A proline in a loop of the target, an eCIS core domain-containing protein from Chitinophagaceae, sits among the aromatic side chains of a designed nanobody. Every structure and binding outcome described here is computed rather than measured.

Target: MEKIKVRIHEKSLLALLAAKRLKVPAVAMVIGDTIHLHGVSKEIFLADAAWVRHEVCHVRQYRQWGLWAFLYHYFREYLRNGYVNNSFEVAARAAESDPAMLEGVEIH

Starting nanobody: EVQLVESGGGVVQPGGSLRLSCAASGFTGRLKVMYWYRQAAGIERELIARITDDGRAVYVDSVKGRFTISRDNSENTMYLQMNSLRAEDTGLYYCAALESRYGDWGSIGYWGQGTLVTVSS

Backbone model:
Amino acid sequence: MEKIKVRIHEKSLLALLAAKRLKVPAVAMVIGDTIHLHGVSKEIFLADAAWVRHEVCHVRQYRQWGLWAFLYHYFREYLRNGYVNNSFEVAARAAESDPAMLEGVEIH
Amino acid sequence: EVQLVESGGGVVQPGGSLRLSCAASGFTGRLKVMYWYRQAAGIERELIARITDDGRAVYVDSVKGRFTISRDNSENTMYLQMNSLRAEDTGLYYCAALESRYGDWGSIGYWGQGTLVTVSS
Repeated sequence: MEKIKVRIHEKSLLALLAAKRLKVPAVAMVIGDTIHLHGVSKEIFLADAAWVRHEVCHVRQYRQWGLWAFLYHYFREYLRNGYVNNSFEVAARAAESDPAMLEGVEIH
Repeated sequence: EVQLVESGGGVVQPGGSLRLSCAASGFTGRLKVMYWYRQAAGIERELIARITDDGRAVYVDSVKGRFTISRDNSENTMYLQMNSLRAEDTGLYYCAALESRYGDWGSIGYWGQGTLVTVSS
């Protein structure tokens, strides 16, 4: 099986704009294979295994659906069910305790 | 409305200790994540410690072994025990919190006003 390559983009402008829009102190935002960070360093993010698994779950979701289809279905779920009950976020929260989530994943 | 209020800042000599507190008011649920940020003069604000509602804590290397973050979920209060303080620890210390564990869509976050810590001889 091909390994999943995940990139981390510290001090991301996209994550900064998202953090300002949402008025939150820190953001980890997945777009495709890249985890965009604001308000948190790569060091602290990687030290929190549950957080890493959560975001890698989103990387796997992007890979499964494709970029645009995932975005469409994610925001449709958000509008229908809210953030907490969004099926993609439910799966990501379940991934937090799954040690297999990082199998075959290389984080750069 | 939800407010975060820091306390415990002050002037201390190198090698000394301080305990910072951050109390949340106006919120009846549980804040899922709480943070301490530090900002020294002329430097961008940095996250130094993060704690989730299950007690899981993460620190930057520069404070590991010297600082301990803890929280009281029943009071939505967080603490930062700072030991072996150094001059470079001088700065404004900000409390921050999230209602969800991650800063994603639907998250609601809060900032405190900051408490000043000065480490000088």

Numbering is sequential along each chain, without an antibody scheme. Binder Y35, Y37, A96 and W111 surround that proline, P25. Binder L47, V58 and V60 cover target I44, while CDR2 residues R50 and R56 pair with target D48. CDR3 reaches target W51, H54, Y83 and E96. This design is the baseline until a variant outranks it.

What does V58->F/W105->Y do?

Result: It ranks far worse. Binder V58 lies against target I44, A47 and D48, and binder W105 against Y83, but the variant cannot be placed reliably. This pair alone cannot show which substitution is responsible.

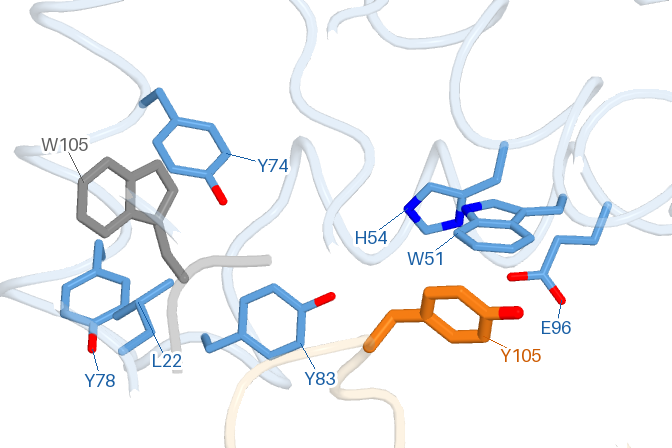
W105->Y overlaid on the earlier pose near target Y78 and Y83, with the old side chain gray, the new one orange and target residues blue. Only one of the repeated predictions is pictured each time, with dashes for its possible hydrogen bonds; a bond that most other predictions lack is treated as absent in the text.

And W105->Y alone?

Result: It is predicted to be neutral and is not kept. The CDR3 tyrosine trades target Y83 for L22, F75 and Y78. This points to V58->F in the previous variant, whose ring may be too large beside the target helix.

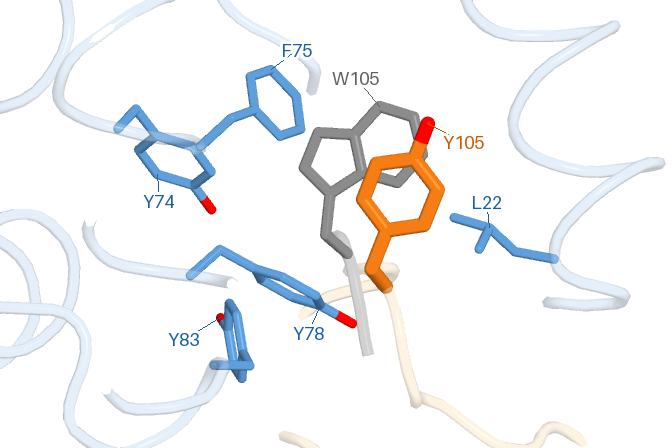
W105->Y among target L22, F75, Y78 and Y83.

How does S100->T/G109->H, in CDR3, fare?

Result: It comes out far behind in the prediction. Binder S100 has no steady partner, and G109 only grazes target K23 and P25. The variant has no dependable pose, so contacts cannot explain the loss.

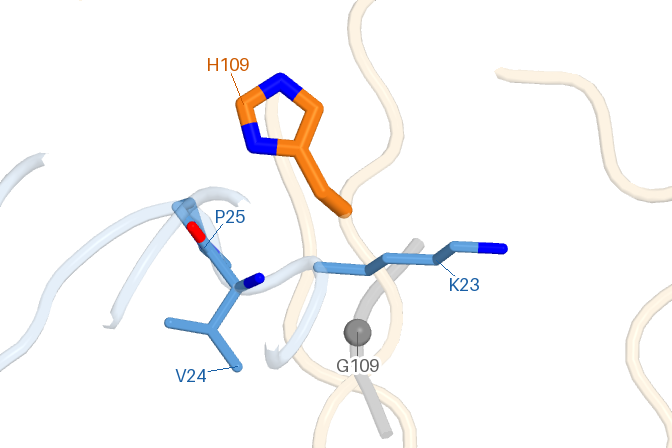
G109->H beside target K23, V24 and P25.

What follows from R56->K/V58->R in CDR2?

Result: The pair is predicted to impair binding severely. Its placement is uncertain. Lysine retains the charge that R56 offers target D48, whereas arginine puts a long, charged chain where valine meets I44 and A47. The latter seems more disruptive, though neither is isolated.

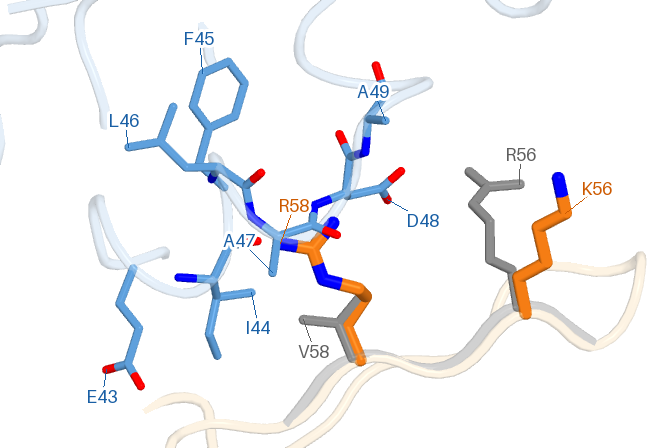
R56->K/V58->R overlaid on the earlier pose near target I44, A47 and D48.

Where does Y35->I/G106->A rank?

Result: About level with the baseline, which stays. In CDR1, isoleucine only brushes target P25, on which the tyrosine rests. In CDR3, A106 meets target Y78 and Y83, S100 reaches Y83, W105 reaches M29, and G103 forms a backbone hydrogen bond with A28. Gains and losses may cancel.

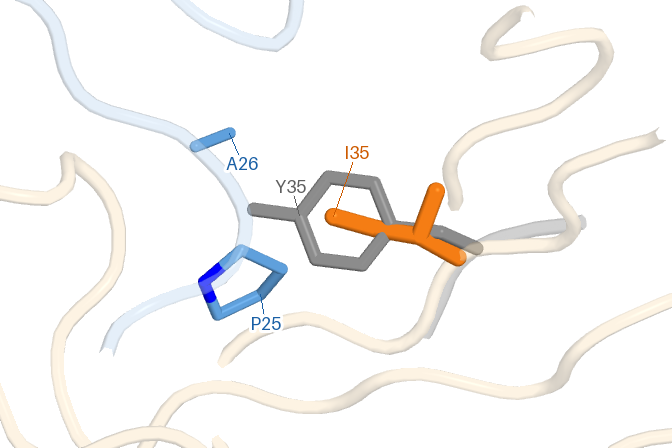
Y35->I beside target P25 and A26.

What is the effect of R56->N/Y102->L?

Result: It is far inferior by the score. No reliable complex emerges. The substitutions remove both the charge facing target D48 and the ring that lies against W51 and H54 and hydrogen-bonds to E96. Either loss could matter.

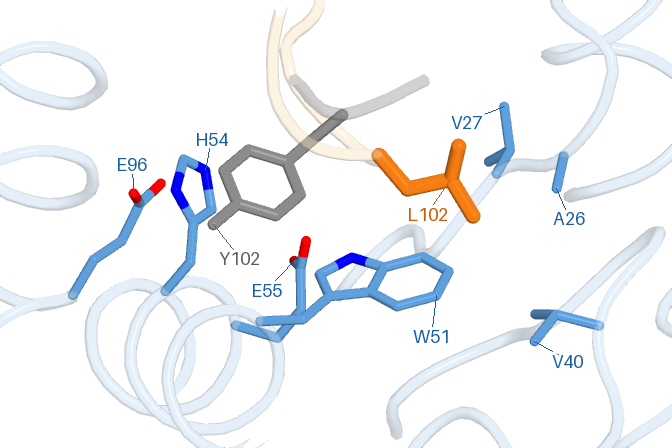
Y102->L near target W51, H54 and E96.

What about G109->E?

Result: It is predicted to be strongly deleterious. The light contact with target K23 and P25 gives way to an uncertain pose, as in the histidine variant. This position may need glycine's small size or backbone freedom.

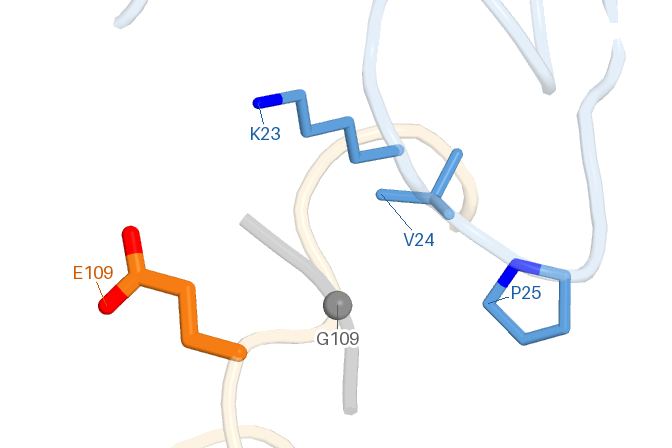
G109->E beside target K23, V24 and P25.

How does W105->P compare?

Result: It ranks better and becomes the baseline. Proline keeps the contact with target Y83 and adds L22. Since tyrosine also reaches L22 without benefit, the gain may come from proline restraining the CDR3 backbone.

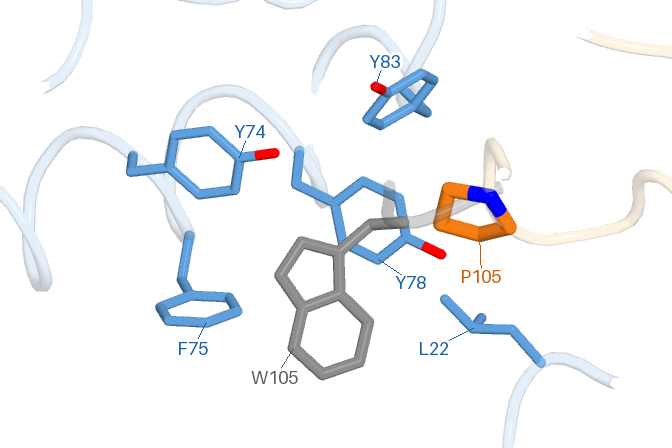
W105->P among target L22, Y78 and Y83.

With that proline in place, what does R56->L/Y102->I do?

Result: It comes out behind in the prediction. Binder L56 touches target D48 without a salt bridge, which binder R101 now supplies, and binder G109 loses a backbone hydrogen bond to K23. Binder I102 still meets target W51 and H54 but loses E96, a plausible cost of removing the ring and its hydroxyl.

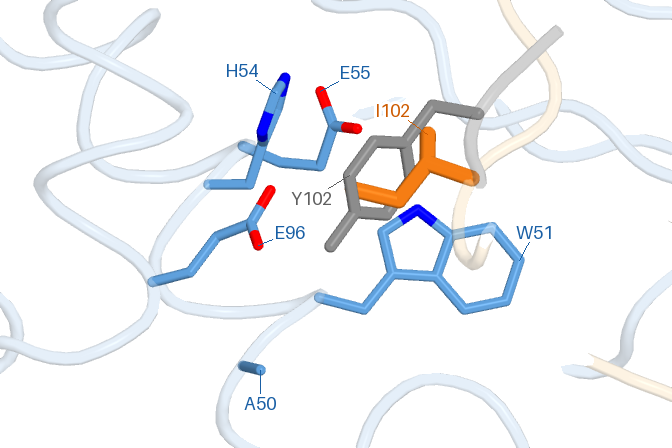
Y102->I near target W51, H54 and E96.

And R56->L/D104->Y?

Result: This pair is superior by the score, and both substitutions are carried forward. The same rearrangement occurs around target D48. Binder Y104 lies against target Y83, giving up aspartate's hydrogen bond but offering a ring to an aromatic surface. Because both variants share L56, their difference lies at positions 102 and 104.

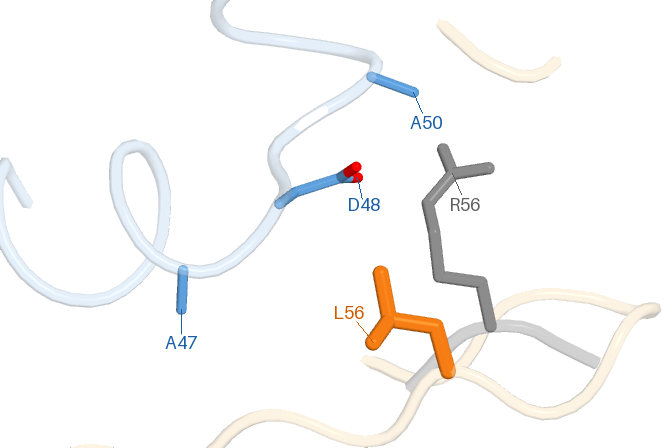
R56->L beside target A47, D48 and A50.

What happens with S107->V in CDR3?

Result: It ranks far worse. Serine and valine both merely skim target L22 and V24, so the contacts do not explain the drop.

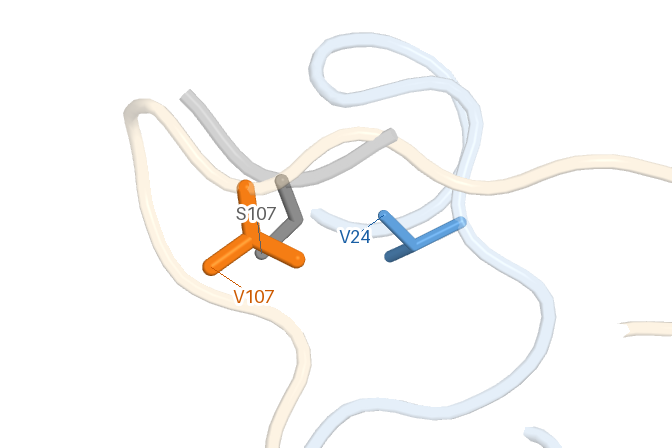
S107->V near target V24.

How does G103->T fare?

Result: It is predicted to improve binding and joins the baseline. Glycine only grazes target L22, V24 and A26, whereas threonine rests on V27 and hydrogen-bonds to the backbone of A28. Securing this target strand apparently outweighs binder P105 losing L22 and Y83.

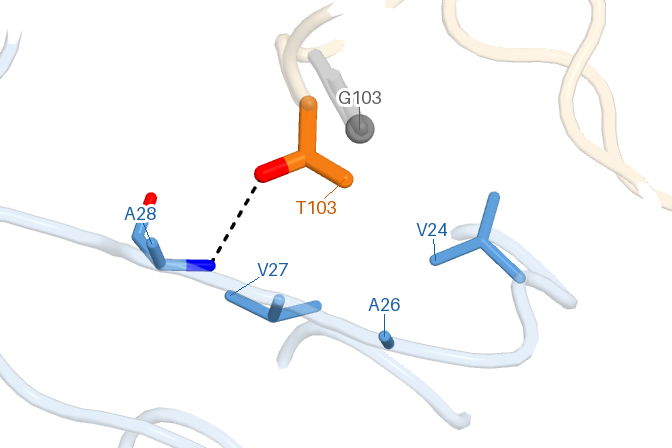
G103->T beside target V24, A26, V27 and A28.

What does A97->S do at the base of CDR3?

Result: The ranking is essentially unchanged, and alanine stays. Either residue scarcely reaches target P25, and a new contact between binder L98 and that proline brings no evident benefit.

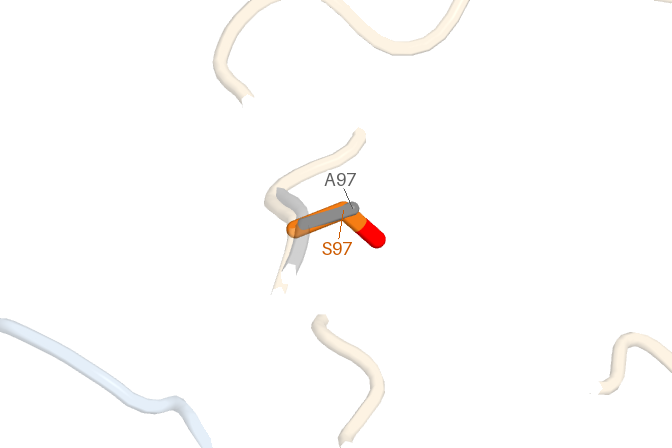
A97->S, with no target residue close enough to be drawn.

What follows from the reversal Y104->D?

Result: It is far inferior by the score. In this baseline, tyrosine spans target Y78 and Y83, while aspartate keeps only Y83. New contacts elsewhere, including a salt bridge from binder K64 to target E43, do not compensate. This single substitution isolates the value of Y104, probably its broad aromatic contact.

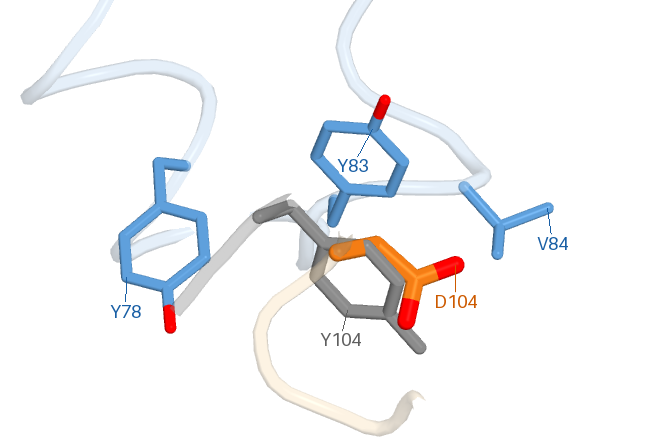
Y104->D near target Y78, Y83 and V84.

Where does G106->L rank?

Result: Far behind the baseline in the prediction. Leucine, like glycine, hardly reaches target Y78, and binder T103 loses its hydrogen bond to A28. Alanine is tolerated here in an earlier pair, so the greater bulk may distort the loop.

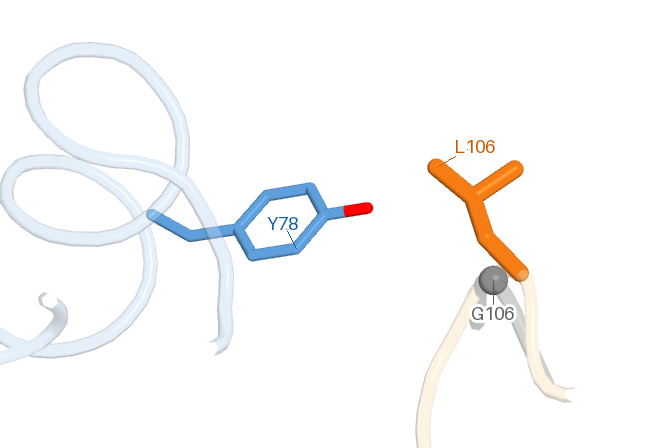
G106->L beside target Y78.

What is the effect of A96->L/Y104->W?

Result: It is predicted to be highly deleterious. The binder adopts a different pose: position 96 leaves target P25 for W51, and position 104 leaves Y78 and Y83 for M29, V30, I31, L71 and F75. Either enlarged side chain might be incompatible with the original fit.

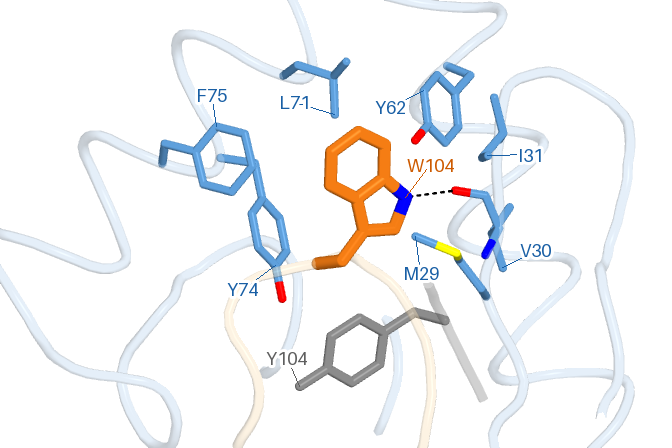
Y104->W near target M29, I31, L71 and F75, with the old binder overlaid on the new pose.

The best design carries R56->L/G103->T/D104->Y/W105->P. It ranks far better than the start, and its interface is predicted with confidence.

Final nanobody: EVQLVESGGGVVQPGGSLRLSCAASGFTGRLKVMYWYRQAAGIERELIARITDDGLAVYVDSVKGRFTISRDNSENTMYLQMNSLRAEDTGLYYCAALESRYTYPGSIGYWGQGTLVTVSS

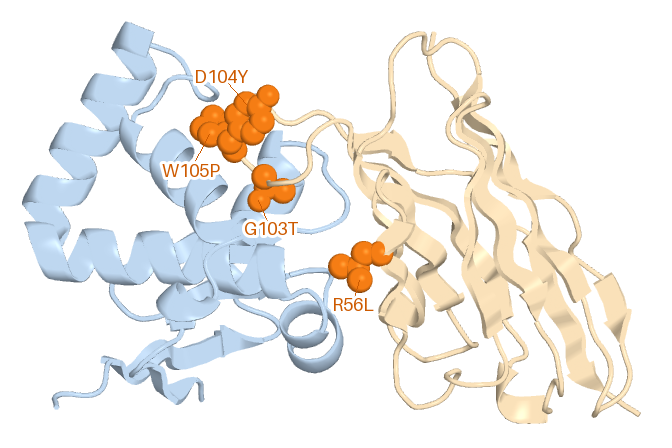
The final complex, with the target pale blue, the binder pale orange and the substituted side chains as orange spheres.

The predictions favor a binder that encloses target P25 with aromatic residues at 35, 37 and 111 and a small one at 96, and covers target I44 with aliphatic residues at 47, 58 and 60. Binder E44 pairs with target K11, and R50 and R101 with D48, leaving position 56 free to be leucine. In CDR3, they favor tyrosine at 102 against target W51, H54 and E96, threonine at 103 on the V27–A28 strand, tyrosine at 104 against Y78 and Y83, and proline at 105.

They disfavor aspartate at binder position 104, leucine at 106, valine at 107 and replacing glycine at 109. Enlarging positions 58 or 96 and making 102 aliphatic also look unfavorable, though that evidence comes only from paired substitutions.